The surface we are looking at belongs to a PemK/MazF family toxin, from a type II toxin-antitoxin system of Gordonia. It combines strands bearing tryptophans and arginines with a short helix and the loop that follows it. The binder covering it was a nanobody.

Here is the target: MFEWDLWPDRRTLRLCEPPRAVVVDMSVLDPTAGRPVGFAPSQVSLRVRAFGVRVEREMPARLVAWLQLCDGQWRALCELPIQSVNGVSRATVTLWVPPEAMRLPADSRTMP

And here is the starting nanobody: EVQLVESGGGLVQAGGSLRLSCVASGITIRDLAMAWYRQPPGNERDWVATIFGGSTNYADSVKGRFTVSRDNAKNTLYLQMNSLEPEDTATYYCWDLINNIWGQGTLVTVSS

A model of the two together, with the target as the first chain:
């Protein structure tokens, strides 16, 4: 939970209430994101391949807020669910992503 | 009241060019993250391009053919579309990522 009451200047903070479903293009953060892990060296064990974090090129997230940096740039504060390839380990991480990594989720791209 | 209004769409032959405009009112776009999306008939909205500060990013399908820019004095976002193909036929929308405001769209039809 974020304590936004401690951030009184609301011109450098834009809350998304409720948090908005978005997709993060992880290749903007890491150009190799979404490449098959099967390119890993032969010494990468089957255990690591199964229990390691699944990284997709596009990953669903929840946009919580926009924050303005001191140089005037904006960053999207996103909560990103992650899990192991086999799904037994799960967590939510928080990332500051640049605007060019932000995409509409698939459901918002579909029009009636 | 915040509004984004797209214009410049129309019918054009394959290989032709168009420039779309998105005029903003009620907000200043200079420091915002802005994007173009397009919705082909019967399909999802697809990301086309994003601009913030001096940075621009493009979908692979339009790289080298489309250029996003803005004129801060006119508070206007542009999309220059060159070498148009029939698959570029869509309604084009501008989007203010930070305030989550969309324009109403402008139709581009590319005939073979």
């Amino acid at each position: 939970m974020f304590e936004w009451d401690l951030w009184p200047d609301r011109r450098t903070l834009r809350l998304c209430e409720p948090p908005r479903a978005v997709v993060v293009d992880m290749s903007v953060l890491d150009p190799t994101a979404g490449r098959p892990v099967g390119f890993a060296p032969s010494q990468v064990s089957l255990r690591v391949r199964a229990f390691g974090v699944r990284v997709e090129r596009e990953m669903p997230a929840r946009l919580v807020a926009w924050l303005q940096l001191c140089d005037g740039q904006w960053r999207a504060l996103c909560e990103l669910p992650i899990q192991s390839v086999n799904g037994v380990s799960r967590a939510t991480v928080t990332l500051w992503v640049p605007p060019e990594a932000m995409r509409l989720p698939a459901d918002s791209r579909t029009m009636p | 009241e915040v509004q984004l209004v797209e214009s410049g769409g129309g019918l054009v032959q394959a290989g032709g060019s168009l420039r779309l405009s998105c005029v903003a009112s009620g907000i200043t776009i200079r420091d915002l993250a802005m994007a173009w999306y397009r919705q082909p008939p019967g399909n999802e909205r697809d990301w086309v391009a994003t601009i913030f500060g001096g940075s621009t990013n493009y979908a692979d399908s339009v790289k080298g053919r489309f250029t996003v820019s803005r004129d801060n004095a006119k508070n206007t976002l542009y999309l220059q579309m060159n070498s148009l193909e029939p698959e570029d036929t869509a309604t084009y929308y501008c989007w203010d990522l930070i305030n989550n405001i969309w324009g109403q769209g402008t139709l581009v039809t590319v005939s073979s």

Numbering runs sequentially along each chain, with no antibody scheme. Every structure was computed, as was every verdict on whether binding rose, fell or held; nothing was measured. Each trial mutated the best nanobody so far, which I'll call the template.

## Trial 1: position 97

We begin in CDR3 with L97->Y. The leucine lay against the target's W66 and M102, and its backbone hydrogen-bonded to W66. The modelled interaction got weaker, and the template stayed. The variant could not be placed reliably on the target, perhaps because a rigid aromatic ring was too bulky here.

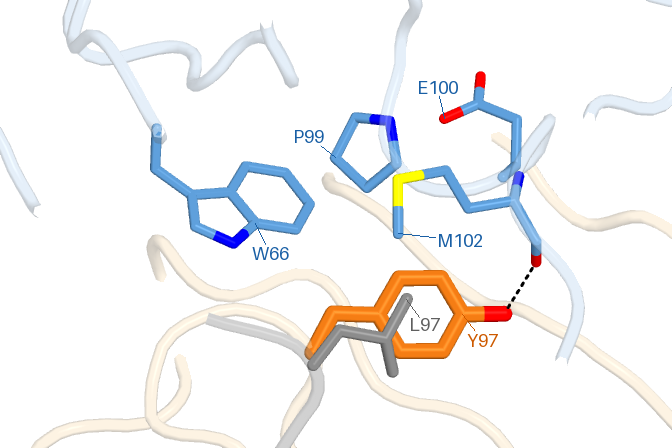
L97->Y near target W66, P99, E100 and M102, with the old side chain gray, the new one orange and the target's residues blue. Only one of the repeated predictions is pictured each time, with dashes for its possible hydrogen bonds; the text follows the consensus of the predictions, so the two can differ.

## Trial 2: position 97 again

The same leucine, still against target W66 and M102, then underwent L97->M. This was predicted to boost binding, and it became the template. Methionine kept the leucine's contacts and also reached target P99, while binder E44 picked up target D107. A flexible, unbranched side chain may have fitted this hydrophobic patch more easily.

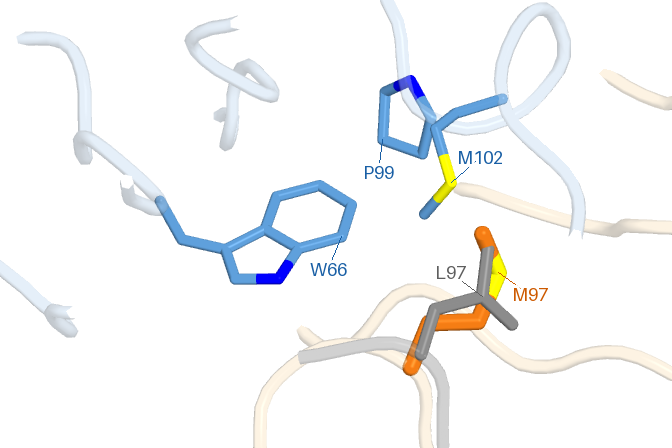
L97->M with target W66, P99 and M102.

## Trial 3: position 100

Further along CDR3, N100->T replaced an asparagine that hydrogen-bonded to target R20. The predicted effect was negative, so asparagine remained. Threonine still made that bond and even packed against R20, so the local contacts don't explain the result. Elsewhere, binder Y37 and Y93 lost their packing on target L104 and M111, respectively.

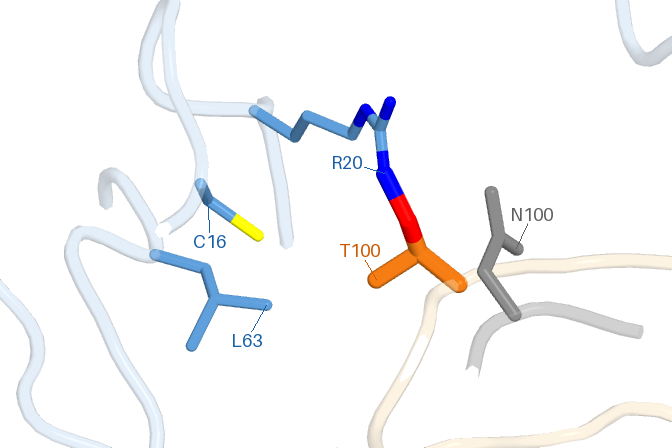
N100->T with target C16, R20 and L63.

## Trial 4: position 33

In CDR1, A33->R changed a small residue resting on target P99. The variant was far inferior by the score and was dropped. No dependable binding pose emerged. Most likely, a spot that suited a methyl group had no room for a long, charged side chain.

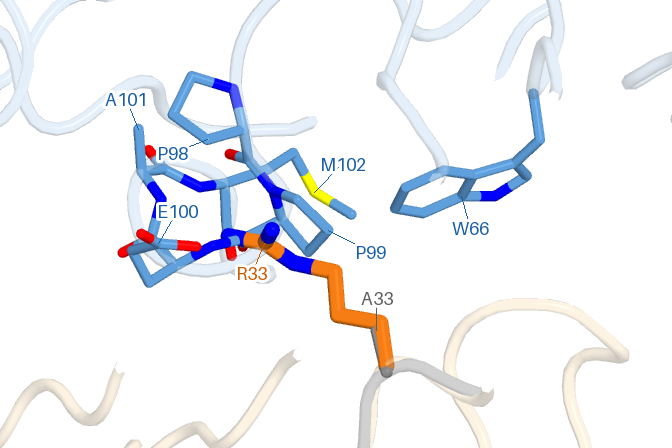
A33->R laid onto the earlier design's pose, with target W66 and P98 through M102.

## Trial 5: position 99

Back in CDR3, N99->D altered an asparagine hydrogen-bonded to target R14. Predicted binding was essentially unchanged, and the template stood. Aspartate formed a salt bridge with R14, and binder I98 also met that arginine, but contacts with target D107 and M111 disappeared. A salt bridge need not beat a hydrogen bond, since charged groups pay more to shed water.

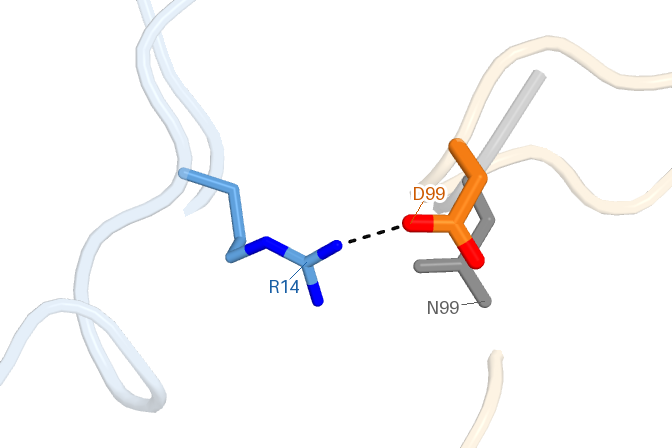
N99->D with target R14.

## Trial 6: position 100 again

With N100->K, we return to the asparagine that hydrogen-bonded to target R20. The modelled interaction became much weaker, and lysine was discarded. The complex had no trustworthy pose. Putting a positive charge beside an arginine plausibly caused repulsion.

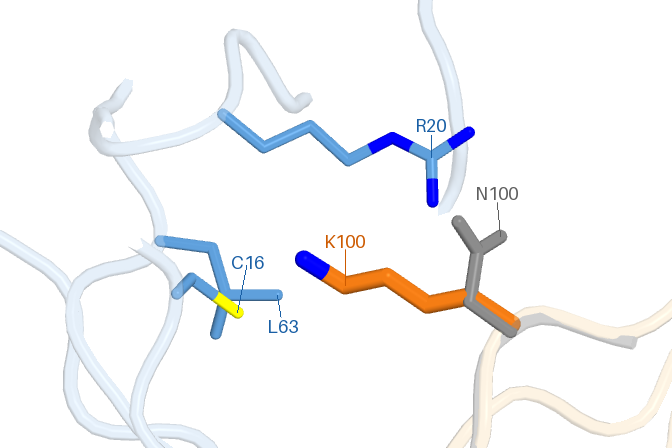
N100->K laid onto the earlier design's pose, with target C16, R20 and L63.

## Trial 7: position 54

Now to CDR2 and G54->H, at a glycine with no consistent target contact. The mutation was predicted to strengthen binding and entered the template. Histidine had no consistent contact either, but binder S55 now lay against target E100, and binder N57 hydrogen-bonded to target D25. The benefit may have been indirect, with the loop settling differently once it lost a flexible glycine.

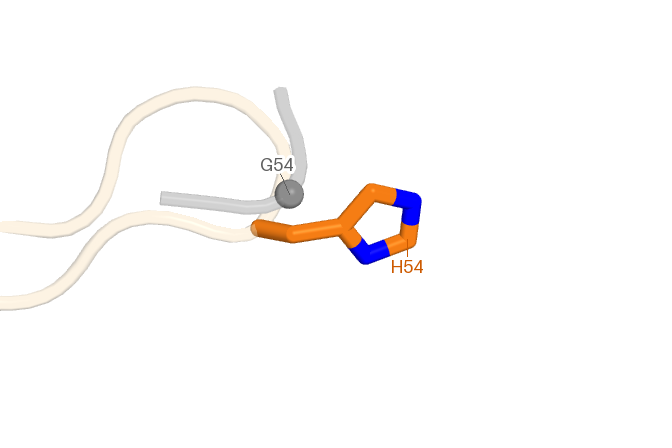
G54->H, with no target residue close enough to be drawn.

## Trial 8: positions 50 and 98

Two mutations came together, T50->P in CDR2 and I98->L in CDR3. The threonine had touched target E100, and the isoleucine target W66 and W74. The predicted effect was strongly negative, so neither was kept. The variant found no reliable pose. Proline may have distorted the backbone, or leucine may have fitted the tryptophans poorly; this trial cannot separate the two.

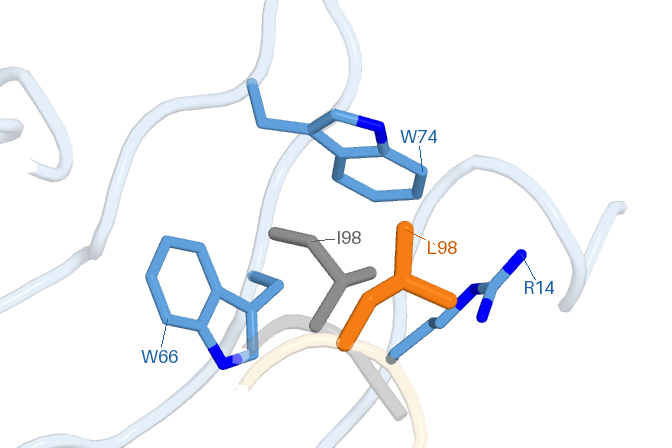
I98->L laid onto the earlier design's pose, with target R14, W66 and W74.

## Trial 9: position 50 alone

Next, T50->A trimmed that same threonine beside target E100. This was predicted to diminish binding sharply, and threonine stayed. Alanine made no lasting contact, and binder F52 shifted from target Q73 and W74 toward E100. Threonine may therefore both touch the target and position CDR2. Losing it could also account for the previous trial, leaving the effect of I98->L unknown.

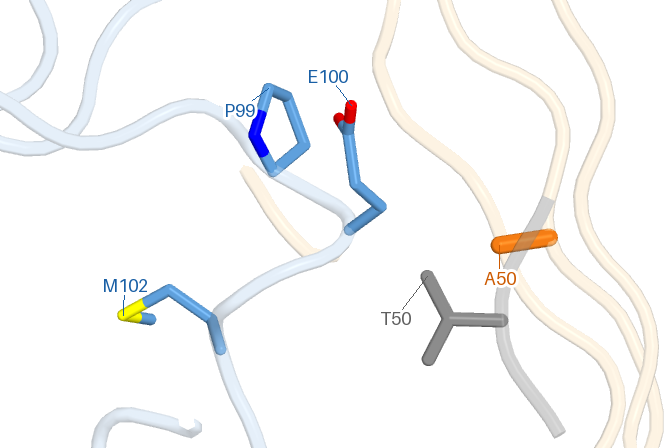
T50->A with target P99, E100 and M102.

## Trial 10: position 52

F52->S exchanged a CDR2 aromatic ring, packed against target Q73, W74 and P99, for a small polar group. The variant was superior by the score and took over as template. Serine hydrogen-bonded to the backbone of target W74, and binder D31 and A33 also engaged W74, although bonds to target L104 and E100 were lost elsewhere. Removing the ring may have let CDR1 sit closer.

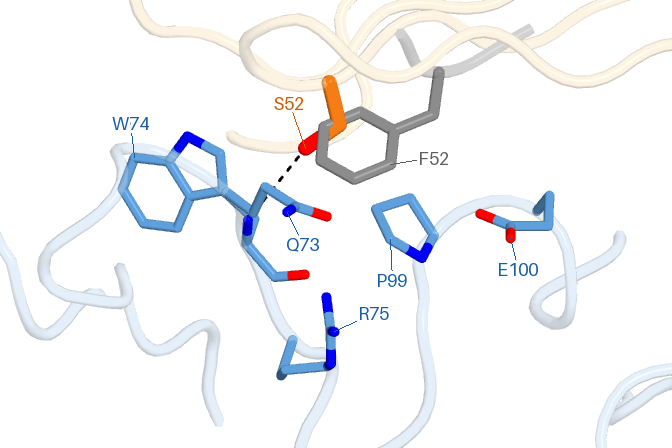
F52->S with target Q73, W74, R75, P99 and E100.

## Trial 11: positions 55 and 100

This trial paired S55->G in CDR2 with N100->D in CDR3. The serine only grazed target Q73, and the asparagine now rested against target R20. The modelled interaction got stronger, and both mutations were carried forward.

Aspartate made a salt bridge with R20, while the glycine backbone hydrogen-bonded to target E100. Binder S52 also bonded to E100, binder H54 reached target P98, and binder Y37 regained its bond to the target L104 backbone, though a few other contacts lapsed. Charge pairing and a more pliable CDR2 are both plausible reasons, but neither mutation was tested alone.

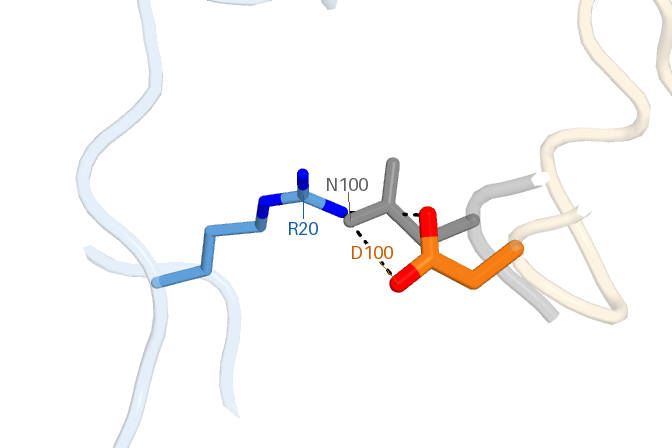
N100->D with target R20.

## Trial 12: position 53

G53->E added an acidic side chain to a CDR2 glycine that just brushed target Q73. The predicted effect was neutral, and glycine was retained. Glutamate packed against Q73, and binder I98 met target R14, but these extra contacts apparently added little.

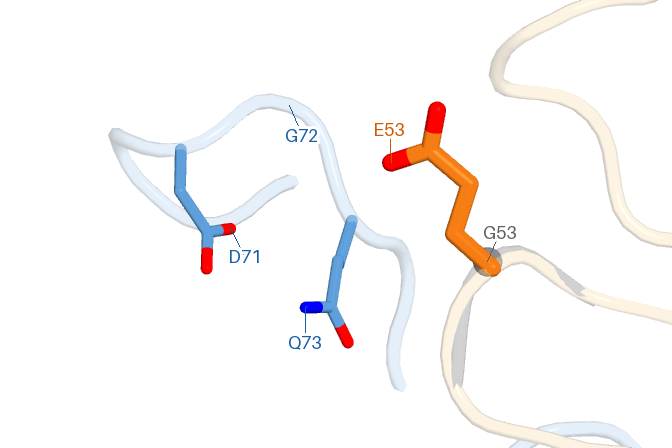
G53->E with target D71, G72 and Q73.

## Trial 13: position 53 again

G53->S put a smaller side chain at the same glancing contact with target Q73. Predicted binding held about level, leaving the template as it was. Serine, like glycine, hardly reached Q73. Both results suggest a tolerant position at the rim of the interface.

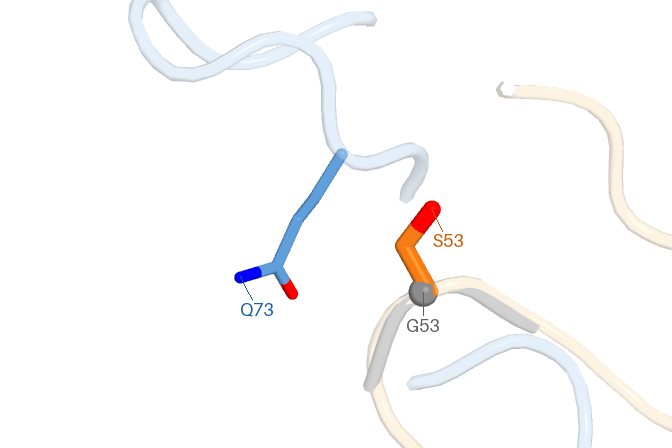
G53->S with target Q73.

## Trial 14: position 52 again

S52->V replaced the serine, which by now lay on target P99 and hydrogen-bonded to target E100. The change was predicted to weaken binding greatly and was rejected. Valine still touched P99 but had no hydroxyl for E100, and binder H54 lost both P98 and E100 on the target. New bonds from binder Q39 to the backbone of the target's tail did not compensate. Given that serine also outperformed phenylalanine, this spot seems to prefer something small and polar.

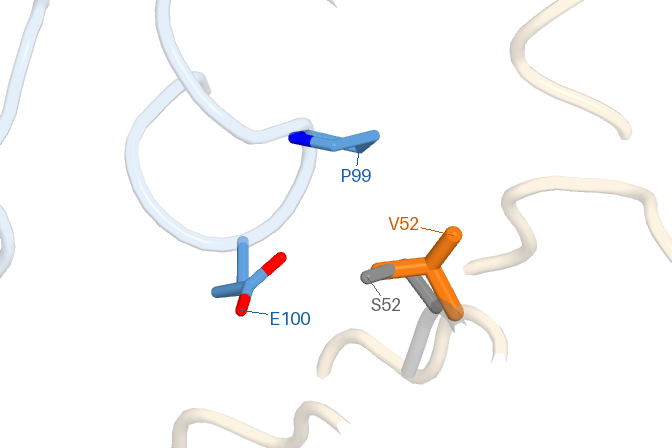
S52->V with target P99 and E100.

## Trial 15: position 95

At the base of CDR3, W95->V shrank a tryptophan that lay against target L104. The modelled interaction weakened substantially, so tryptophan stayed. Valine had no stable target contact, and binder H54 lost its hydrogen bond to target E100. Valine was probably too short to cover the leucine, and the large ring may also have supported the nanobody's own loops.

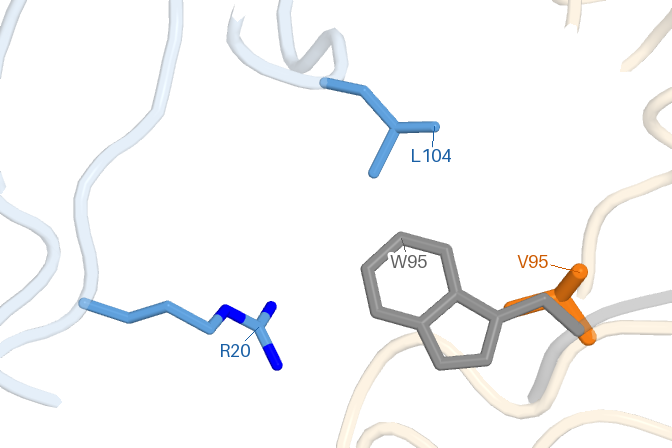
W95->V with target R20 and L104.

## Trial 16: position 97 revisited

M97->L restored the original residue, replacing a methionine that touched target W66 and P99 and made a backbone hydrogen bond to W66. The two designs were about equal by the score, and methionine remained. Leucine kept the W66 contacts but lost P99. Methionine's earlier advantage thus seems to have depended on context, perhaps fading once CDR2 had been remodelled.

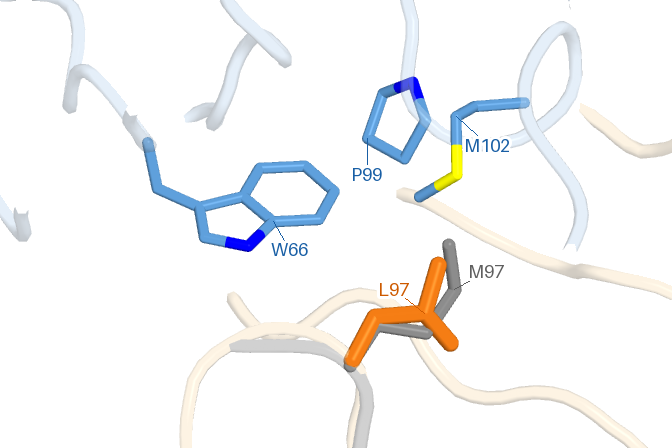
M97->L with target W66, P99 and M102.

## What this target wants

The best design overall came from trial 11 and carried F52->S, G54->H, S55->G, L97->M and N100->D. It was predicted to bind far more strongly than the starting nanobody, with a confidently modelled interface.

Here is its sequence: EVQLVESGGGLVQAGGSLRLSCVASGITIRDLAMAWYRQPPGNERDWVATISGHGTNYADSVKGRFTVSRDNAKNTLYLQMNSLEPEDTATYYCWDMINDIWGQGTLVTVSS

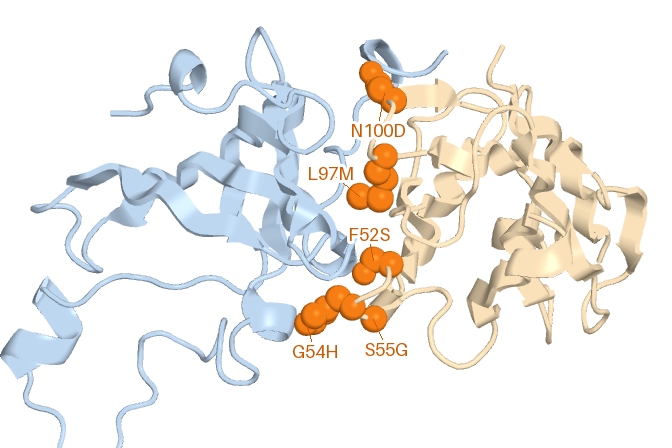
The whole final complex, with the target pale blue, the binder pale orange and the side chains that differ from the start as orange spheres.

So what do the predictions favor? First, hydrophobic cover for the target's W66, W74, P99 and L104. That meant methionine or leucine at binder position 97 and the large tryptophan at 95, with A33 fitting against P99. Binder I98 lay on both target tryptophans, and framework residues Y37 and W102 joined in around L104, though none of these three was tested alone.

Second, they favor a CDR2 that gathers polar groups around target E100: threonine at 50, serine at 52, histidine at 54 and, less certainly, glycine at 55. Position 53 accepted everything tried.

Third, they favor hydrogen-bonding or acidic partners for the target's arginines. Asparagine and aspartate served equally at binder position 99, facing R14. Aspartate suited position 100, facing R20, although it shared the credit with S55->G.

The predictions argue against tyrosine at binder position 97, arginine at 33, lysine or threonine at 100, valine or phenylalanine at 52, and shrinking T50 or W95. Whether any of these nanobodies really binds remains a question for experiment.